# Mutating a nanobody against nuclear transport factor 2

The target, nuclear transport factor 2: MDPNSAAAQVAQQFSDFYYQSFDNNRTALNNLYRPTSVMTFETGKFTGAEIIEKLSTLPFNKVQHKITTVDAHIIDPATQTLLVMVTGQLLVDDEQNPQYFAQSFVLVKEETSGSYYISHDLFRLNYS

The starting nanobody, numbered sequentially rather than by an antibody scheme: EVQLVESGGGLVQAGGSLRLSCVASGIISQFSRMAWYRQPPGNERDWVATIRGGDTNYADSVKGRFTVSRDNAKNTLYLQMNSLEPEDTATYYCWDDFRNIWGQGTLVTVSS

Structure prediction before any mutation:
């Protein structure tokens, strides 16, 4: 993927917005998901309204994400559907050691609004 | 390189309306924070309005009179200015936070 392509630009803008919202105003993420959205969060699977419920009930008071890489592929040029892959680190509460994570998204563009929503979301901590 | 080009400025009587446009040569998505600033003659740039996602924020001096919006399909940011006052006379600039770039500005003159 050319880093100057439209897909790469959207993926970077999305990733910045997503994790800033996650860290500072998590309820803003609800607007990115739809009733048909599917999220795998570690070993759990969540759909629709369950997604925001899961994210809102995570057992920490504060979190800070640091993005390391963002990659994007155009899955379907006709619909402008994007696959986004993010790797990075996160710190939970006052913990001294960051955890590594990888997260993938499928972003679907709504034609009437020109806005993207998250169709699929896969999140994993990388333990080793 | 991405460029921002403002248009829609001009001379208007107090109480009138203008709509400014800012066209980006690169992608601006709902995830980009974009803003309008204005520079009155002989003064510094002042913040006017910001948009990111569905959230908009306005300076107190323009709240209720100005509306910022964007059309992601056209890579265009808008500023609808109603009930214009002579104090709104300024060069209006579009700003893209993601790239930290400015347009060249469009002059708005509000006559009494």

All structures and binding changes described here are computational predictions, not experimental observations.

## Design 1

Ile28Tyr leaves predicted binding essentially unchanged. In the nanobody's CDR1 loop, Ile28 only grazes target Gln13, and tyrosine finds no lasting partner. Binder Ser29 and Asn72 gain contacts with target Tyr116 and Gly114, respectively, while binder Ile27 loses a backbone hydrogen bond to target Gln13. The starting sequence remains the template, the best design so far, on which the next is built.

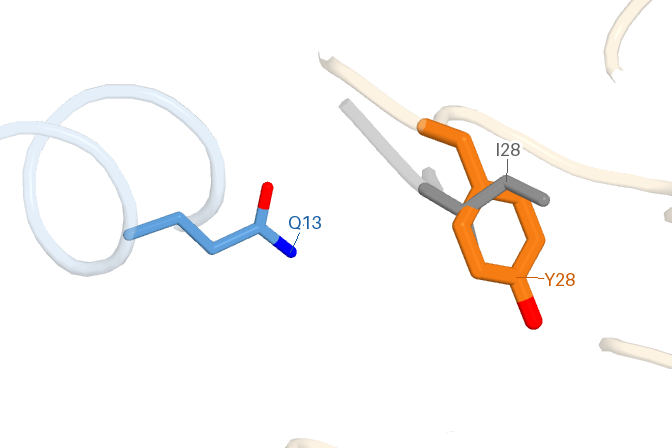
Ile28Tyr beside target Gln13, with the old side chain in gray, the new one in orange and target residues in blue. These views use one predicted model apiece and draw its polar contacts as dashes; the text follows the consensus of the predictions, so the two can differ.

## Design 2

Ser32Asp/Phe98Tyr is expected to be a much weaker binder. In the template, Ser32 hydrogen-bonds to target Gln13, and Phe98 in CDR3 rests against target Gln12 and Gln13. The variant cannot be placed reliably, so the added charge, the added hydroxyl or both could be responsible.

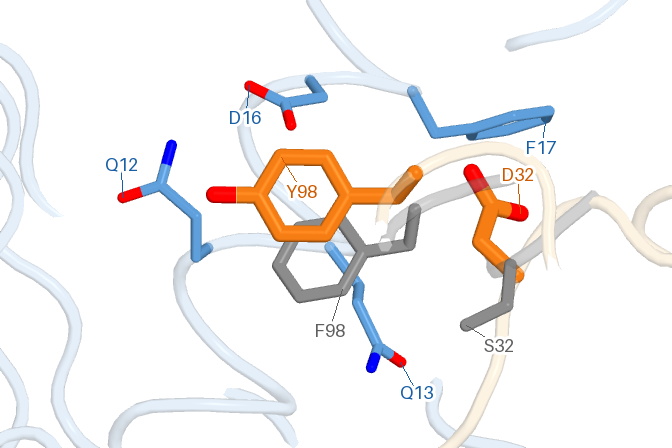
Ser32Asp/Phe98Tyr overlaid on the template's pose, with target Gln12, Gln13, Asp16 and Phe17.

## Design 3

With Gln30Asp/Arg52Phe, predicted binding is greatly reduced. Binder Gln30 ordinarily touches target Ser115 and hydrogen-bonds to the backbone of target Tyr116. Arg52, in CDR2, lies against target Phe17 and hydrogen-bonds to target Gln20. Both mutations remove side-chain hydrogen-bond donors, a possible cause, although the variant's own contacts are uncertain.

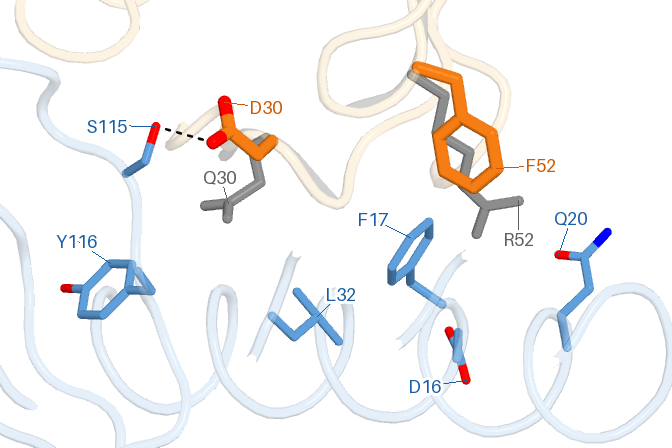
Gln30Asp/Arg52Phe with target Asp16, Phe17, Gln20, Ser115 and Tyr116.

## Design 4

Phe31His sharply reduces predicted binding. Phe31, in CDR1, nestles among target Gln13, Phe14, Phe17, Leu32 and Tyr116. No dependable binding mode emerges for the variant, but a smaller, more polar ring probably suits this largely hydrophobic pocket poorly.

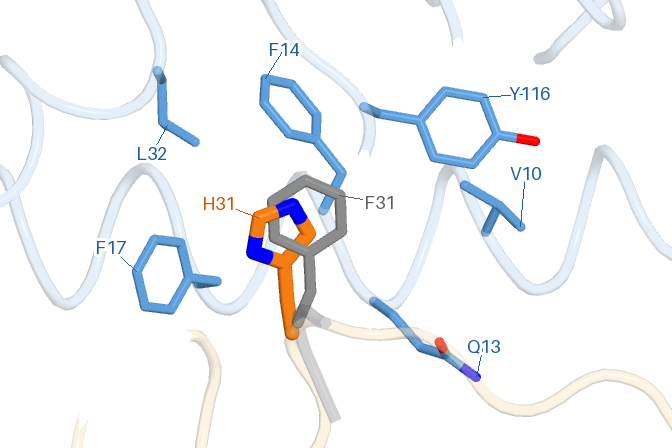
Phe31His overlaid on the template's pose, among target Gln13, Phe14, Phe17, Leu32 and Tyr116.

## Design 5

Ile28Val/Arg99Asn is expected to be a much stronger binder and becomes the template. Val28 grazes target Gln13, as isoleucine does. In CDR3, Arg99's hydrogen bond to target Gln9 gives way to a faint contact between Asn99 and target Gln13.

The gains lie elsewhere. Binder Arg52 forms a salt bridge with target Asp16, framework Asn72 meets target Gly114, and framework Ala73 makes a backbone-to-backbone hydrogen bond with target Ser113. The smaller side chains may let the nanobody settle more favorably, though neither mutation can be credited alone.

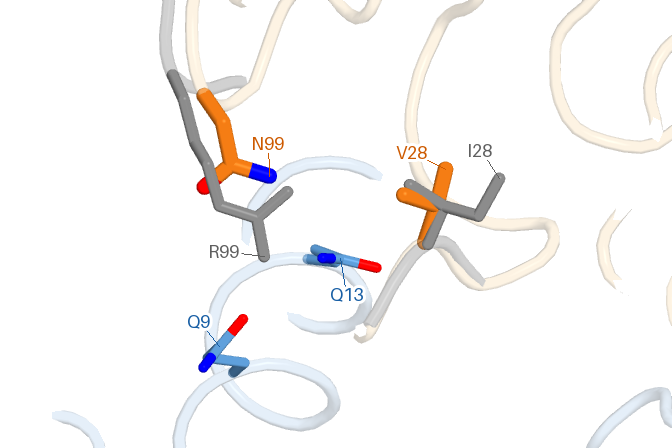
Ile28Val/Arg99Asn with target Gln9 and Gln13.

## Design 6

Predicted binding falls steeply with Ser32Tyr/Phe98Leu. Tyr32 makes fuller contact with target Gln13 than serine now does, but Leu98 keeps only a light touch there and lacks phenylalanine's contact with target Gln12. Binder Gln30 stops packing against target Tyr116, and binder Arg52 loses its salt bridge. Redistributing bulk around target Gln13 may shift the whole interface.

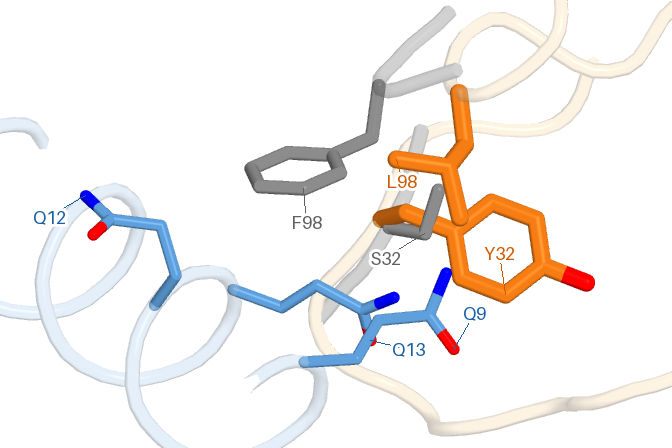
Ser32Tyr/Phe98Leu with target Gln9, Gln12 and Gln13.

## Design 7

Asn99Arg/Asn100Asp is expected to be a far weaker binder. Arg99 recovers its hydrogen bond to target Gln9, while neighboring CDR3 position 100 has no stable target contact before or after. Binder Ile27, however, loses its packing against target Gln9 and its backbone hydrogen bond to target Gln13. One recovered bond apparently does not offset the pair's other effects.

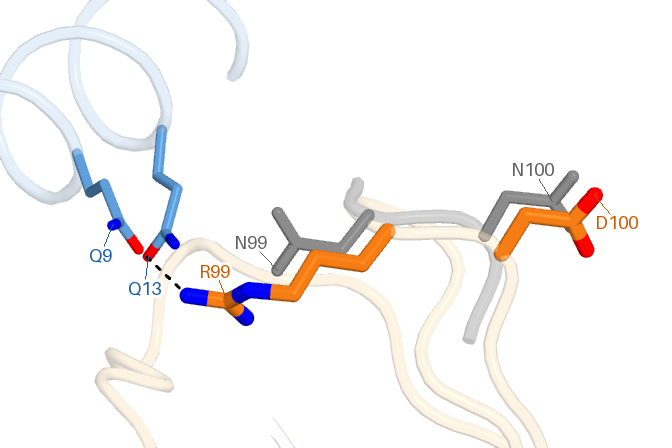
Asn99Arg/Asn100Asp with target Gln9 and Gln13.

## Design 8

For Val28Ala/Gln30Asn, predicted binding is greatly reduced. Ala28 still brushes target Gln13. Asn30 keeps the contact with target Ser115 and the hydrogen bond to target Tyr116, but no longer packs against that tyrosine; binder Ser29 does so instead. Binder Arg52 also loses its salt bridge. Shorter reach at either mutated position could contribute.

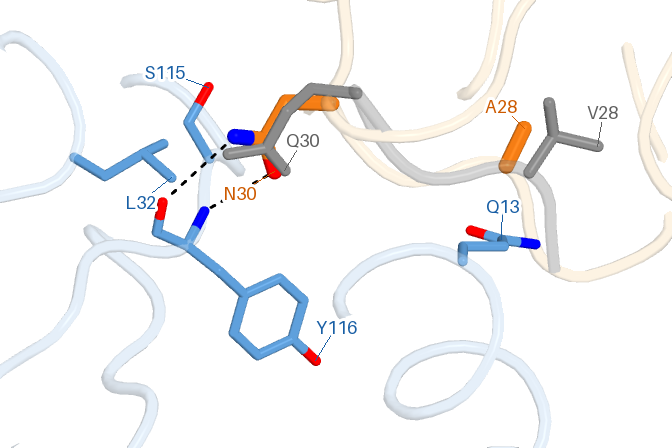
Val28Ala/Gln30Asn with target Gln13, Leu32, Ser115 and Tyr116.

## Design 9

Phe31Ile is expected to give a much weaker binder. Isoleucine is hydrophobic, yet the variant has no reliable placement on the target. Together with the histidine result, this suggests that the pocket lined by target Phe14, Phe17, Leu32 and Tyr116 prefers a side chain that is large and flat as well as nonpolar.

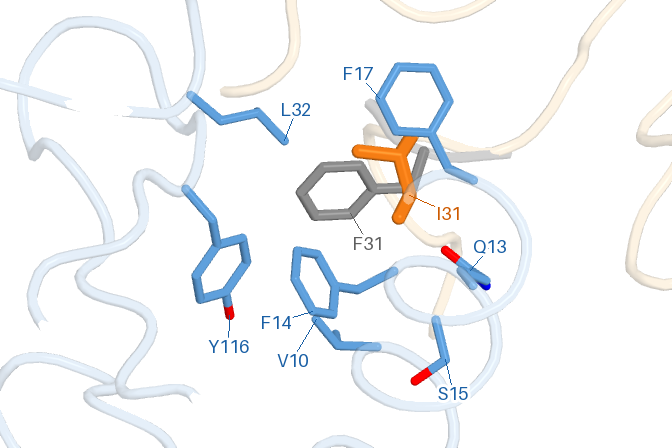
Phe31Ile overlaid on the template's pose, among target Gln13, Phe14, Phe17, Leu32 and Tyr116.

## Design 10

Val28Leu reduces predicted binding. Both side chains only skim target Gln13, but their neighbors change. Binder Ile27 loses its packing against target Gln9 and its backbone bond to target Gln13, and binder Gln30 loses packing against target Tyr116. Position 28 may act indirectly, through the way CDR1 sits.

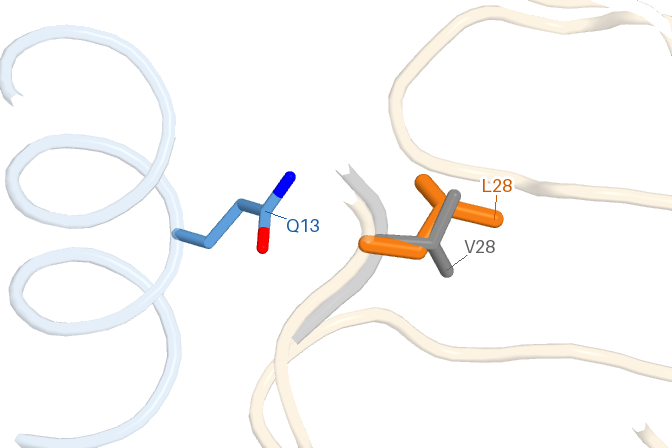
Val28Leu beside target Gln13.

## Design 11

With Ser32Val, predicted binding is greatly improved, and this design becomes the template. Valine sits against target Gln13, which serine scarcely reaches, and binder Phe98 extends its contacts to target Asp16. The compact, branched side chain plausibly fills a small gap beside the target helix without pushing its neighbors away.

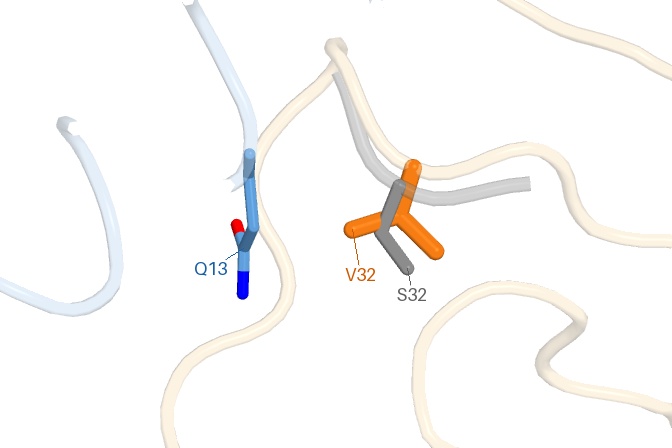
Ser32Val beside target Gln13.

## Design 12

Ile27Leu is expected to be a much weaker binder. Ile27, in CDR1, contacts target Met1, Ala6 and Gln9. Leucine exchanges target Gln9 for Val10 and retains the rest, including the backbone hydrogen bond to target Gln13. Side-chain shape may matter, but so modest a change in contacts does not fully explain the large effect.

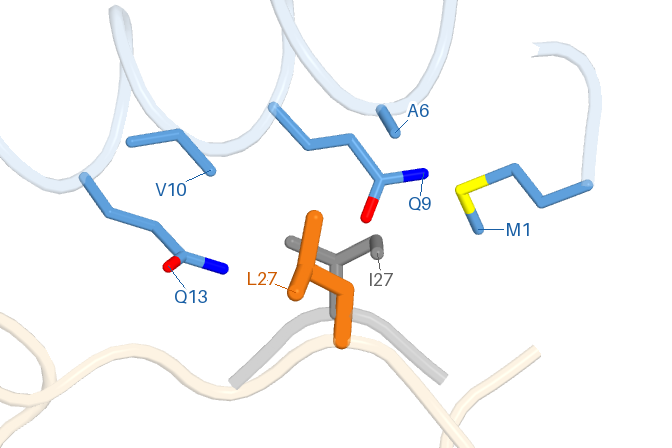
Ile27Leu with target Met1, Ala6, Gln9, Val10 and Gln13.

## Design 13

Predicted binding is reduced by Ser29Asp. Ser29, in CDR1, hydrogen-bonds to target Gln13 through both its backbone and its side chain. Aspartate still touches that glutamine but makes neither bond, so it probably brings a charge into the interface with little to compensate.

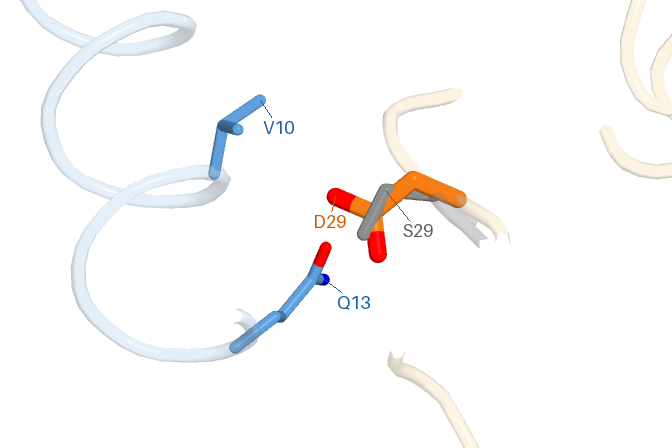
Ser29Asp with target Val10 and Gln13.

## Design 14

Arg52Leu/Phe98Asp is expected to be a weaker binder. Leu52 retains contact with target Phe17 but cannot reproduce arginine's salt bridge to target Asp16 or hydrogen bond to target Gln20. Asp98 makes no steady contact, whereas phenylalanine covers target Gln12, Gln13 and Asp16. Either set of losses could explain the decline.

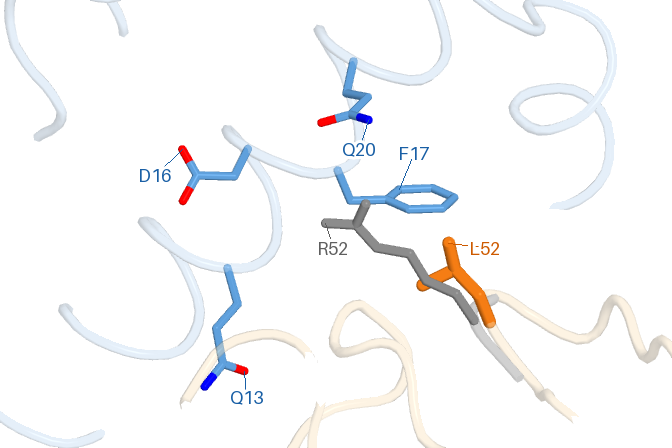
The Arg52Leu mutation with target Gln13, Asp16, Phe17 and Gln20.

## Design 15

Arg33Gln greatly reduces predicted binding. Arg33, in CDR1, hydrogen-bonds to target Gln20, while the shorter glutamine has no lasting partner. The loop also appears to shift: binder Ile27 leaves target Met1, Ala6 and Gln9. Binder Gly26 and Val28 gain backbone hydrogen bonds to target Gln9 and Gln13, respectively, and Val28 meets target Val10, but these additions seemingly fail to compensate.

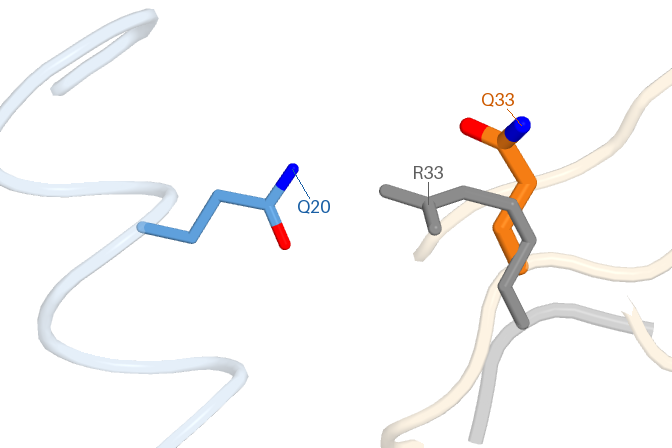
Arg33Gln beside target Gln20.

## Design 16

With Arg52Tyr, the nanobody is expected to be a far weaker binder. Tyrosine could in principle lie against target Phe17, but it lacks the positive charge that pairs with target Asp16. Losing that charge is a plausible cause, though the variant's position is too uncertain to assign contacts.

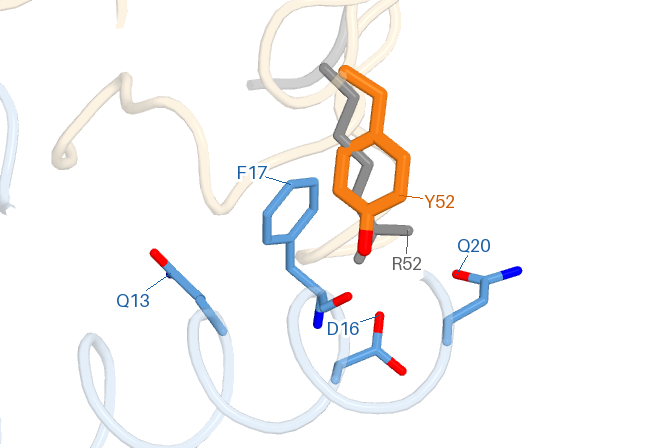
Arg52Tyr overlaid on the template's pose, with target Gln13, Asp16, Phe17 and Gln20.

## Design 17

Predicted binding drops sharply with Val32Leu. Both side chains rest against target Gln13, so the contacts alone do not explain the difference. Since valine also outperforms serine, this position may favor a nonpolar side chain that is short and branched close to the backbone.

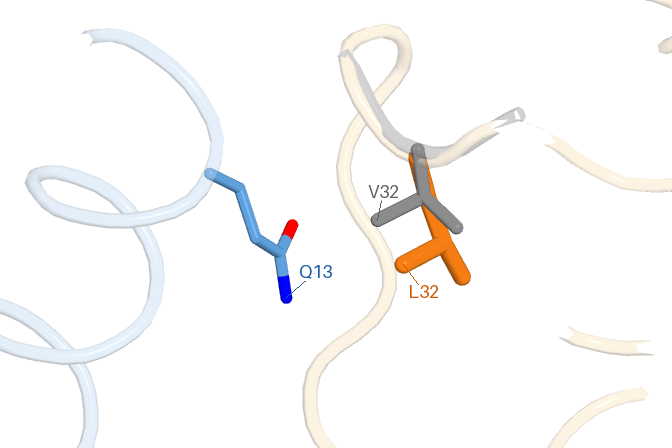
Val32Leu beside target Gln13.

## Design 18

Ile27Lys is expected to be a much weaker binder. Lysine gives up isoleucine's contacts with target Met1, Ala6, Gln9 and Gln13 and lies near target Lys109, where like charges probably repel. Farther away, binder Arg52 and Phe98 both lose their interactions with target Asp16.

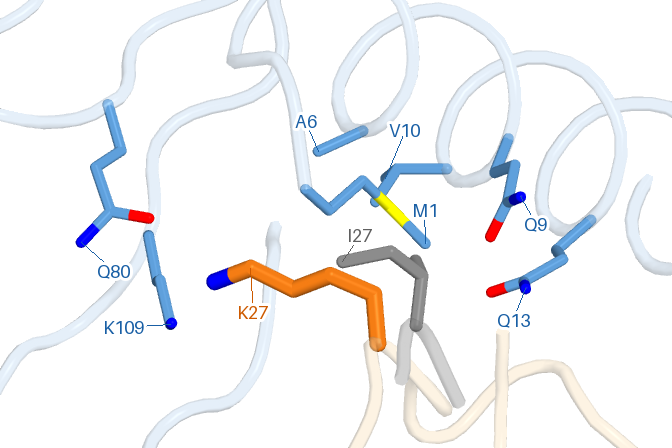
Ile27Lys with target Met1, Ala6, Gln9, Gln13 and Lys109.

## Design 19

For Ile27Gly/Phe98Pro, predicted binding is greatly reduced. The mutations remove two large nonpolar side chains that together contact the target from Met1 to Asp16. Glycine and proline may also alter the shapes of CDR1 and CDR3. The variant yields no trustworthy complex, and these effects cannot be separated.

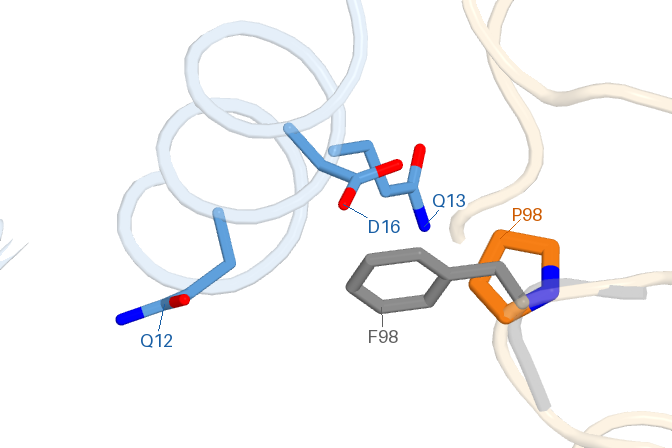
The Phe98Pro mutation overlaid on the template's pose, with target Gln12, Gln13 and Asp16.

## What the predictions favor

The best design overall is Design 11, which carries Ile28Val/Ser32Val/Arg99Asn and is expected to be a much stronger binder than the starting nanobody.

Its sequence: EVQLVESGGGLVQAGGSLRLSCVASGIVSQFVRMAWYRQPPGNERDWVATIRGGDTNYADSVKGRFTVSRDNAKNTLYLQMNSLEPEDTATYYCWDDFNNIWGQGTLVTVSS

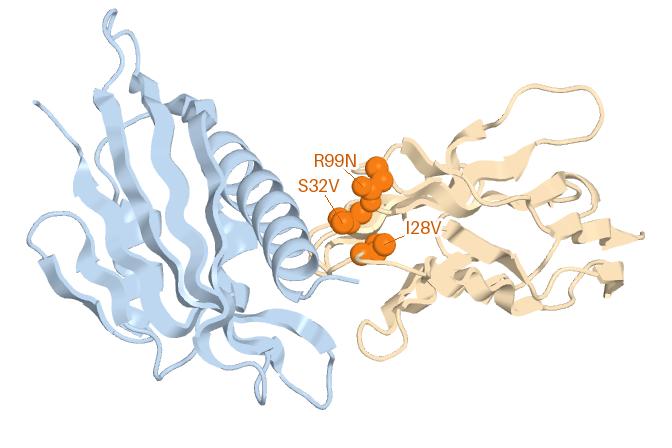
The whole final complex, with the target in pale blue, the binder in pale orange and side chains that differ from the start as orange spheres.

CDR1 carries most of the modelled interface, centered on Gln13 in a target helix. The predictions favor phenylalanine at binder position 31 for the aromatic pocket, isoleucine at 27 against the target's N-terminal residues, and a compact valine at 32. Polar side chains complete the loop: Ser29 hydrogen-bonds to target Gln13, Gln30 to the backbone of target Tyr116, and Arg33 to target Gln20.

Outside CDR1, they favor arginine at 52, whose length and charge serve target Asp16, Phe17 and Gln20 together. Binder Phe98 supplies a broad nonpolar face against the helix, although it is only ever replaced alongside another residue. Framework Asn72 and Ala73, untested by mutation, meet the target from Ser113 to Ser115. Binder Val28 and Asn99 are favored as a pair despite making little contact, perhaps because they leave room for the rest to fit.

The predictions argue against introducing lysine at 27 or aspartate at 29, replacing Phe31, or giving up the arginines at 33 and 52. Even conservative mutations call for care: leucine at binder position 27, 28 or 32 reduces predicted binding, suggesting that this target selects for shape as well as hydrophobicity.